# Designing a minibinder for an HTH gntR-type protein

The target is an HTH gntR-type domain-containing protein from the Terrabacteria group.

Target sequence: MSGTVHPDNKPLFIQIKEKIEDQIVNDLLLEGEQVPSTTQLSQFYKINHITVLKGINLLVDAGLIYKKRGVGMFVAEGAKEMLLRTRKSAFAEHYVVPMVQEADKLGLSTDELFQIITQLKGSDPHES

Starting binder: SPPFSQEDLEDVADIARELAKKAKNEEEVRAIARNLAEQYGASEGLTPAETLQFMLAILEELQ

The predicted pose of the binder on its target:
């Protein structure tokens, strides 16, 4: 490791794409529902219109939203399922690999990691 | 071929149309189109001439 800090800055158009994806995954935007317009998103996030449009077009190209000319943009059928499948497949790379790498630096054993994970997921006494 | 797609032109023209709802006159409409074309040109690496071409295309779509 060269000691380089890795800032958490993504291009703004990627951030817009991910915010809409999160809303779909979390049932804040349902399949068939109208997505806020490019202008509404630009005003809400305070990002220029073309940057928002670029993020929107990534969602269209991925088949997650579609456009109805003169009406607006809508969440595509099957979008949530597609996103969940993709996120589960990428989960190890985005979260587990960095966690394991840090655990190795700290000298945490696999058993200690499992205890931490179990404690966090089992902290709700409400389990069924 | 044009330095921009028809799909991009339609998308940006829709934005311009929405913003133009609050425009008081033709000069404000032209300013909206210029602003959007400059944003697009910067994003896509268009030359000043290509950016002007896009601005004029936006204005034509608004008529």
């Amino acid at each position: 490791m060269s000691g380089t800090v890795h800032p958490d800055n993504k291009p703004l158009f990627i951030q817009i794409k991910e915010k809409i994806e999160d809303q779909i995954v979390n049932d804040l935007l349902l399949e068939g529902e109208q997505v806020p317009s490019t202008t509404q998103l630009s005003q809400f996030y305070k990002i220029n219109h073309i940057t928002v449009l670029k993020g929107i077009n990534l969602l269209v190209d991925a088949g997650l939203i579609y456009k109805k000319r003169g009406v607006g943009m809508f969440v595509a059928e099957g979008a949530k399922e597609m996103l969940l499948r993709t996120r589960k497949s990428a989960f190890a790379e985005h979260y587990v690999v960095p966690m394991v790498q840090e655990a190795d630096k700290l000298g945490l054993s696999t058993d200690e990691l499992f205890q931490i994970i179990t404690q966090l997921k089992g902290s709700d006494p409400h389990e069924s | 071929s044009p330095p921009f797609s028809q799909e991009d032109l339609e998308d940006v023209a829709d934005i311009a149309r929405e913003l133009a709802k609050k425009a008081k006159n033709e000069e404000e409409v032209r300013a909206i189109a210029r602003n959007l074309a400059e944003q697009y040109g910067a994003s896509e690496g268009l030359t000043p001439a290509e950016t002007l071409q896009f601005m004029l295309a936006i204005l034509e779509e608004l008529q």

Every structure and binding effect here is a computer prediction, not a measurement.

## Step 1

Q: Each step modifies the incumbent, the best design so far. The binder's Leu19, in its first helix, rests against the target's His49. What does changing leucine 19 to tyrosine do?

A: Predicted binding is sharply reduced, and the starting design remains the incumbent. No reliable complex emerges, perhaps because the ring is too bulky here.

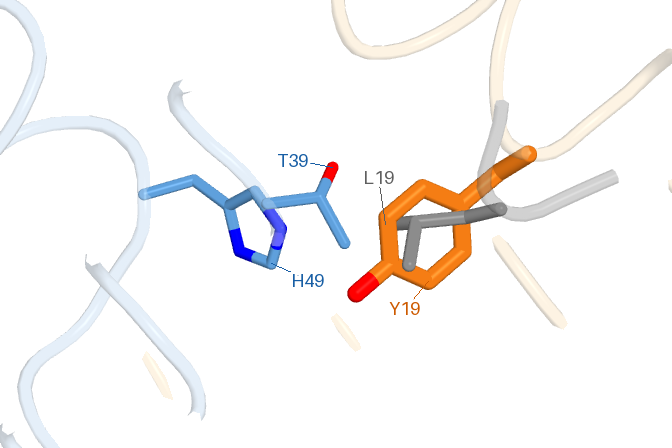
Leucine 19 to tyrosine near the target's Thr39 and His49, with the old side chain gray, the new one orange and target residues blue. These views use one predicted model apiece and draw its polar contacts as dashes; only those that persist from model to model count as bonds in the text.

## Step 2

Q: Glu10 forms a salt bridge with the target's Arg69, while Tyr40, in the binder's second helix, lies against the target's Ile50. What follows from glutamate 10 to valine with tyrosine 40 to glutamate?

A: Predicted affinity is much lower, and the binding pose becomes uncertain. Losing the charge pair or placing a charge beside hydrophobic Ile50 could be responsible.

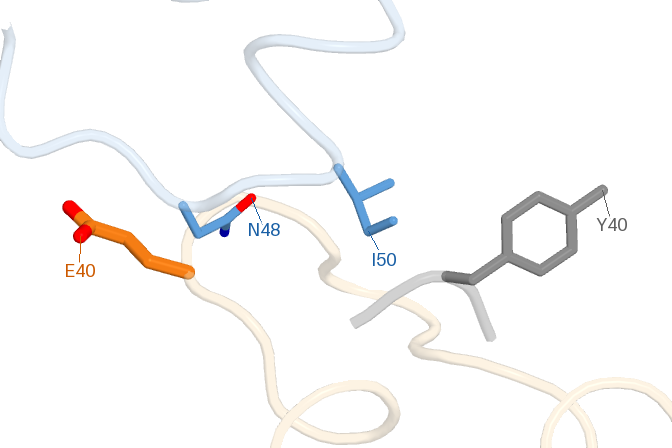
Tyrosine 40 to glutamate, overlaid on the incumbent's pose, near the target's Asn48 and Ile50.

## Step 3

Q: Leu36, in the second helix, contacts the target's His49. How does leucine 36 to glycine fare?

A: The variant is expected to be a far weaker binder, with no dependable placement on the target. Glycine offers no side chain to cover His49 and may also loosen the helix.

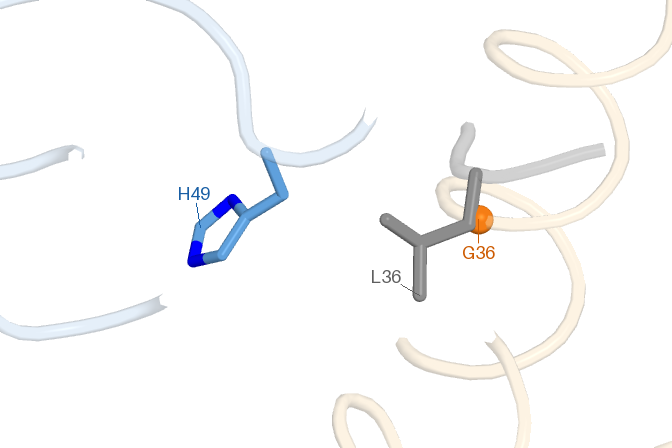
Leucine 36 to glycine beside the target's His49.

## Step 4

Q: Ile15, in the first helix, nestles among the target's Thr38, His49 and Leu53. What about isoleucine 15 to asparagine?

A: Predicted binding is greatly reduced, and the model cannot settle on a complex. A polar amide is probably a poor replacement for a branched hydrocarbon in this hollow.

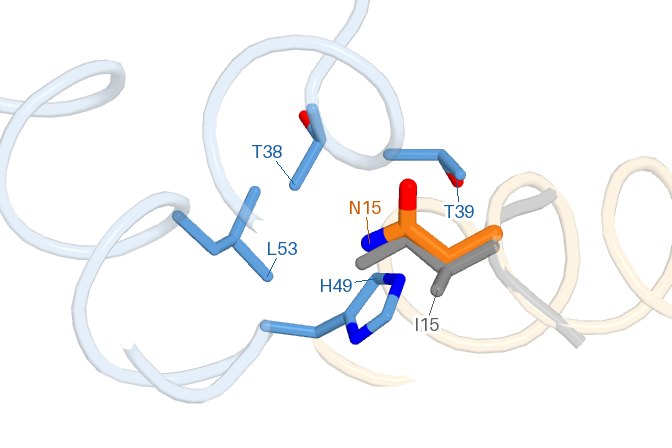
Isoleucine 15 to asparagine among the target's Thr38, Thr39, His49 and Leu53.

## Step 5

Q: What happens when the binder's contact with the target's His49 is altered by leucine 36 to tyrosine?

A: Predicted affinity is far lower, with no trustworthy pose. Since glycine also fares badly, the space seems to suit a side chain of leucine's size.

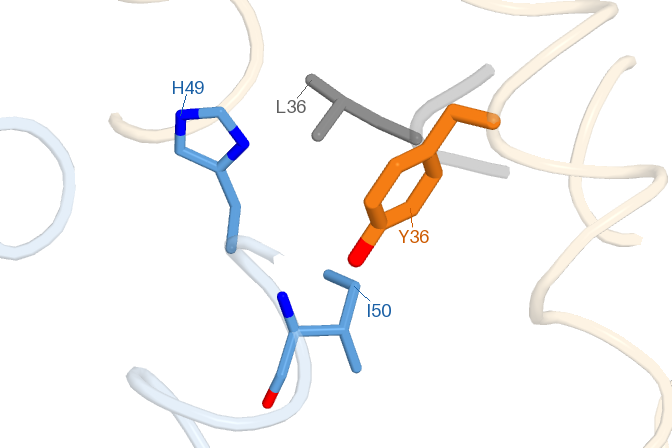
Leucine 36 to tyrosine, overlaid on the incumbent's pose, near the target's His49 and Ile50.

## Step 6

Q: Leu19 and Leu36 both touch the target's His49. What if leucine 19 to glutamine accompanies leucine 36 to tyrosine?

A: This is expected to be a weaker binder than the incumbent, though the drop is smaller than with Tyr36 alone. Tyr36 hydrogen-bonds to His49 and touches the target's Ile50, while Gln19 only grazes the target's Thr39 and His49. The binder's Ile15 loses the target's Leu53, and its Gln39 loses hydrogen bonds to the backbone of His49 and Ile50. Flexible glutamine may make room for the ring, at a cost to the surrounding fit.

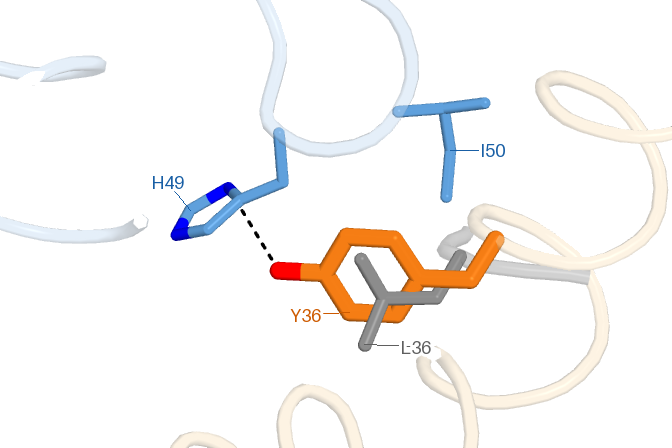
Leucine 36 to tyrosine beside the target's His49 and Ile50.

## Step 7

Q: Glu7 has no lasting target contact. The binder's Gln39 lies against the target's Asn48 and Ile50 and hydrogen-bonds to the backbone of His49 and Ile50. What comes of glutamate 7 to glutamine with glutamine 39 to glutamate?

A: Predicted binding is improved, and this becomes the incumbent. Gln7 stays clear of the target. Glu39 keeps the packing and the His49 bond but loses the Ile50 bond, and the binder's Leu19 now also reaches the target's Thr39. These contacts do not clearly explain the gain, and neither substitution can be credited alone.

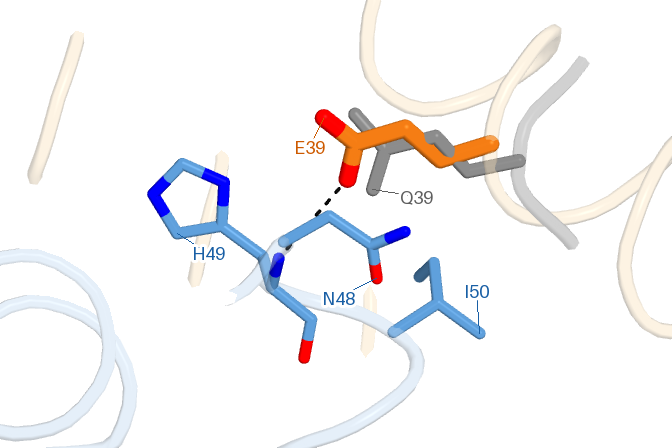
Glutamine 39 to glutamate near the target's Asn48, His49 and Ile50.

## Step 8

Q: Ser43, in the second helix, just brushes the target's Ile50 and Lys54. What is the effect of serine 43 to phenylalanine?

A: Predicted affinity is higher, so Phe43 joins Gln7 and Glu39 in the incumbent. The ring settles against the target's Phe13, Ile50, Thr51 and Lys54, and the binder's Asp8 and Glu44 gain salt bridges to Lys54. It probably covers a hydrophobic patch that serine leaves open, and may steady the lysine for charge pairing.

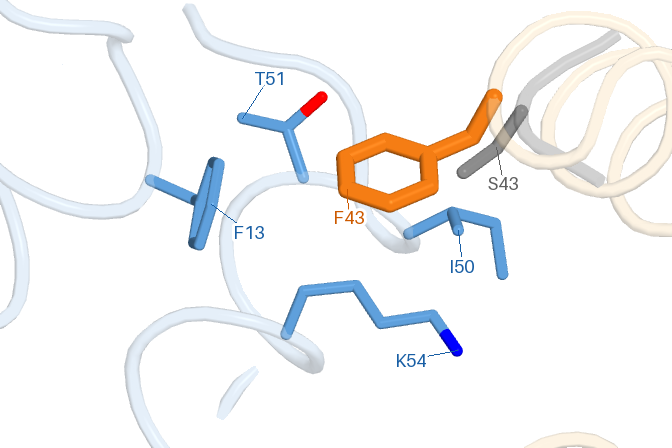
Serine 43 to phenylalanine among the target's Phe13, Ile50, Thr51 and Lys54.

## Step 9

Q: Glu10 now only skims the target's Arg69. Glu39 touches the target's Asn48 and Ile50 and bonds to the His49 backbone. What about glutamate 10 to aspartate with glutamate 39 to glutamine?

A: Predicted binding is essentially unchanged, and the incumbent stays. Asp10 makes no lasting contact, while Gln39 restores the Ile50 backbone bond. Position 39 appears to accept either an amide or a carboxylate.

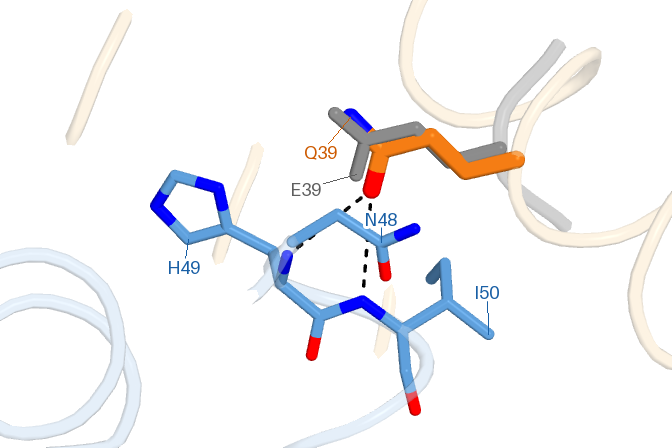
Glutamate 39 to glutamine near the target's Asn48, His49 and Ile50.

## Step 10

Q: Asp8, in the first helix, pairs with the target's Lys54. How does aspartate 8 to glutamate compare?

A: Predicted affinity is about the same, so Asp8 is retained. Glu8 makes the same salt bridge, suggesting that the flexible lysine accommodates either length.

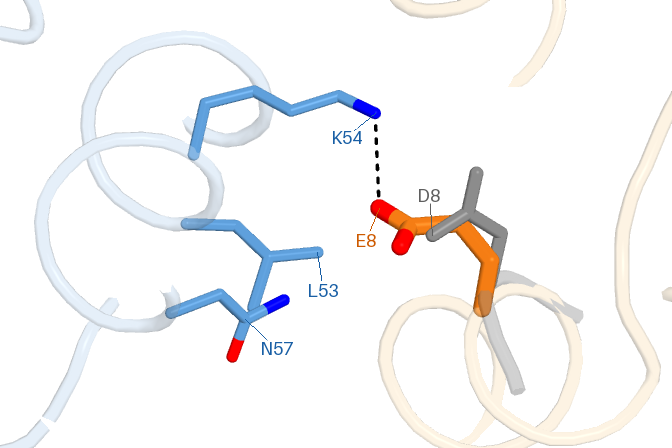
Aspartate 8 to glutamate near the target's Leu53, Lys54 and Asn57.

## Step 11

Q: Tyr40 touches the target's Ile50, and Phe43 covers the target's Phe13, Ile50, Thr51 and Lys54. What results from tyrosine 40 to phenylalanine with phenylalanine 43 to glutamate?

A: A much weaker binder is expected. Phe40 and Glu43 both contact Ile50, and Glu43 forms a salt bridge with Lys54. However, the Phe13 and Thr51 contacts disappear, as do the bridges from the binder's Asp8 and Glu44. Losing the ring at 43 is a plausible cause, though the missing Tyr40 hydroxyl may also matter.

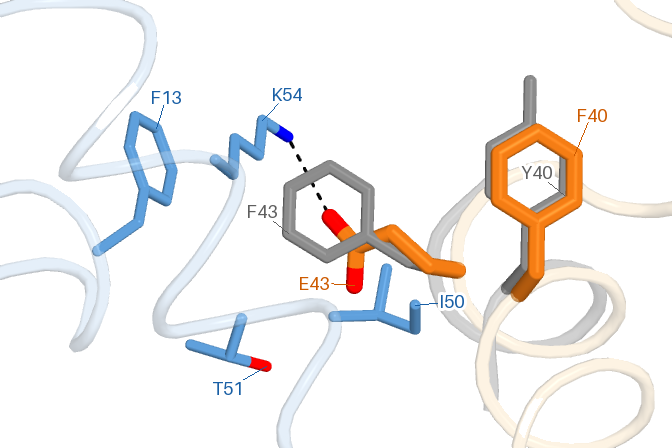
Phenylalanine 43 to glutamate and tyrosine 40 to phenylalanine near the target's Phe13, Ile50, Thr51 and Lys54.

## Step 12

Q: Val12 meets the target's Ile50, and Leu36 meets its His49. What do valine 12 to isoleucine and leucine 36 to phenylalanine do together?

A: Predicted binding is heavily reduced, leaving no convincing pose. Both side chains grow and may crowd the interface, although their effects cannot be separated.

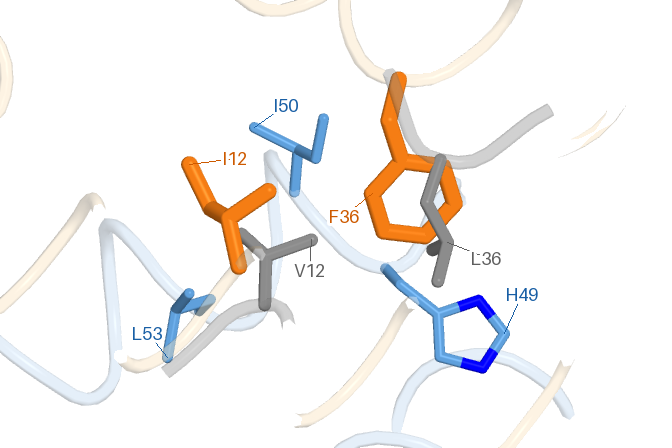
Leucine 36 to phenylalanine and valine 12 to isoleucine near the target's His49, Ile50 and Leu53.

## Step 13

Q: Glu39 bonds to the target's His49 backbone, and Phe43 occupies the patch around the target's Phe13. What follows from glutamate 39 to methionine with phenylalanine 43 to glutamine?

A: Predicted affinity is much lower. Met39 still touches the target's Asn48 and Ile50 but loses the hydrogen bond. Gln43 reaches only Ile50 and Lys54, and the binder's Asp8 and Glu44 again lose their salt bridges. Either substitution could account for the drop.

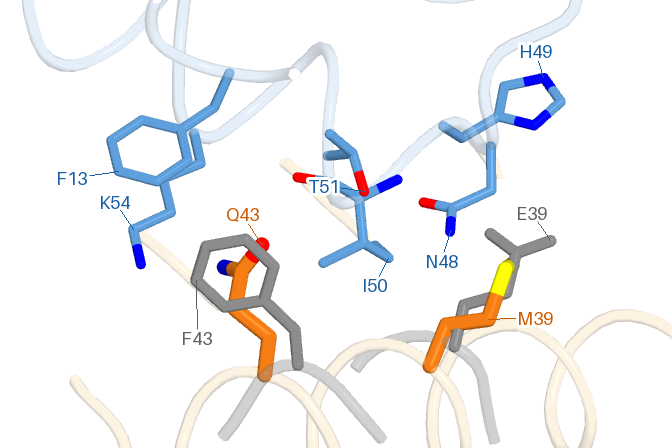
Phenylalanine 43 to glutamine and glutamate 39 to methionine near the target's Phe13, Asn48, His49, Ile50, Thr51 and Lys54.

## Step 14

Q: Lys22, in the first helix, has no persistent target contact. What about lysine 22 to glycine?

A: Predicted binding is practically unchanged, and Lys22 stays. Glycine makes no contact either, which probably explains the tolerance.

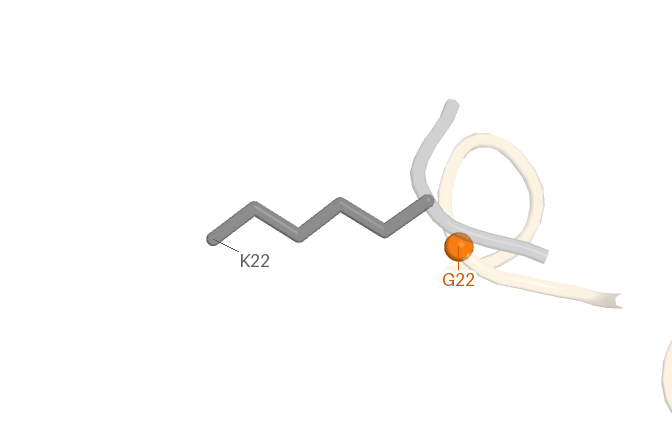
Lysine 22 to glycine, with no target residue close enough to draw.

## Step 15

Q: Leu19 rests on the target's Thr39 and His49. How does leucine 19 to glutamate fare?

A: The variant is expected to be a weaker binder. Glu19 hydrogen-bonds to both residues but no longer packs against His49. The new bonds apparently do not repay the lost nonpolar contact and the cost of stripping water from a charge.

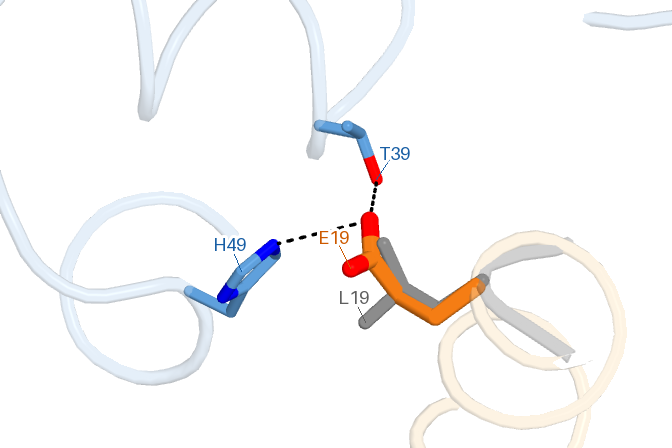
Leucine 19 to glutamate beside the target's Thr39 and His49.

## Step 16

Q: Ile15 sits among the target's Thr38, His49 and Leu53, and Tyr40 leans on its Ile50. What comes of isoleucine 15 to alanine with tyrosine 40 to phenylalanine?

A: Predicted affinity is far lower. Phe40 keeps the Ile50 contact, but Ala15 scarcely reaches His49. An unfilled hollow is a likely reason, although Phe40, never tested alone, may contribute.

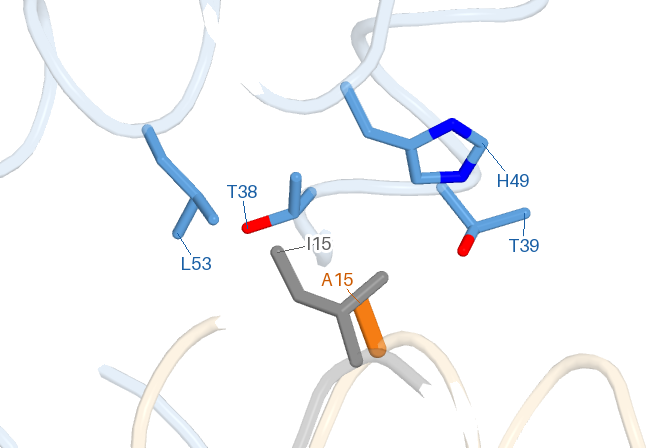
Isoleucine 15 to alanine among the target's Thr38, Thr39, His49 and Leu53.

## Step 17

Q: Glu18 hydrogen-bonds to the target's Ser37, and Leu19 touches the target's Thr39 and His49. What happens with glutamate 18 to tyrosine and leucine 19 to isoleucine?

A: Predicted binding is strongly reduced, and the binder's position is uncertain. The ring may disrupt the Ser37 bond, or isoleucine's branching near the backbone may fit poorly.

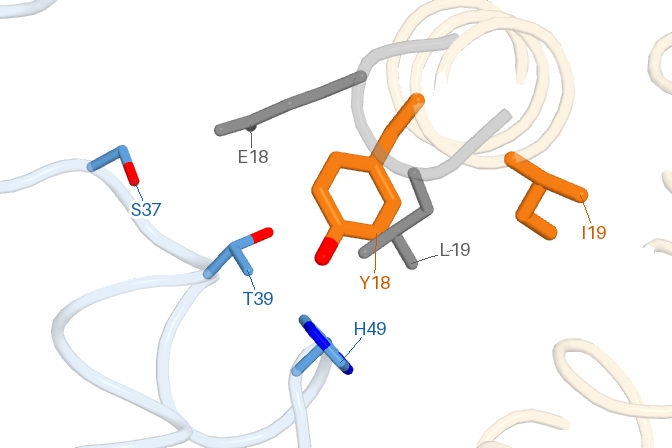
Glutamate 18 to tyrosine and leucine 19 to isoleucine, overlaid on the incumbent's pose, near the target's Ser37, Thr39 and His49.

## Step 18

Q: Asp11 touches the target's Leu53, hydrogen-bonds to its Asn57 and pairs with its Lys67. Leu36 contacts the target's His49. What about aspartate 11 to serine with leucine 36 to glutamate?

A: This is expected to be a far weaker binder, and no credible complex appears. Serine cannot form the salt bridge and glutamate puts a charge at a nonpolar contact, so either could be the cause.

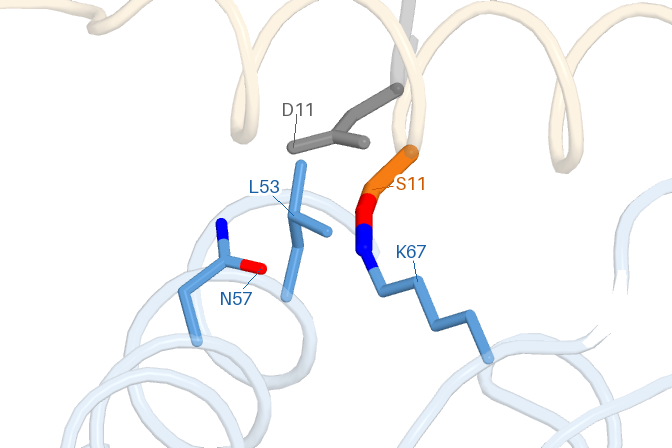
Aspartate 11 to serine near the target's Leu53, Asn57 and Lys67.

## What this target wants

The best design is the incumbent from step 8, carrying glutamate 7 to glutamine, glutamine 39 to glutamate and serine 43 to phenylalanine. Its interface is confidently modelled, and its predicted affinity is much higher than the starting binder's.

Final binder: SPPFSQQDLEDVADIARELAKKAKNEEEVRAIARNLAEEYGAFEGLTPAETLQFMLAILEELQ

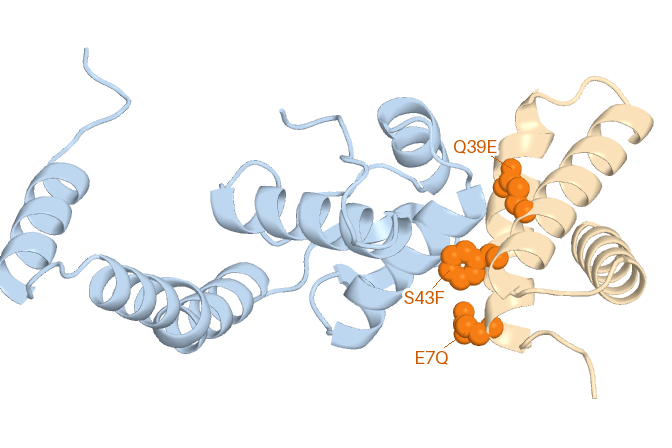
The final complex, with the target pale blue, the binder pale orange and side chains that differ from the start as orange spheres.

The predictions favor a closely fitted hydrophobic center, with the binder's Ile15, Leu19 and Leu36 around the target's His49 and an aromatic ring at 43 reaching the target's Phe13. The binder's Val12 and Tyr40 cover the target's Ile50, though neither is varied alone. At binder position 39, glutamate or glutamine can bond to the target's backbone.

Around that center, the models favor acidic side chains. Aspartate or glutamate at 8, along with Glu44, pairs with the target's Lys54. Asp11 pairs with the target's Lys67, Asp14 pairs with its Arg69, and Glu18 bonds to its Ser37. These polar contacts are less directly tested than the center.

The predictions argue against rings at 19 or 36, glycine at 36, and small or polar side chains at 15 or 43. They also discourage trading hydrophobic packing against the target's His49 for new hydrogen bonds.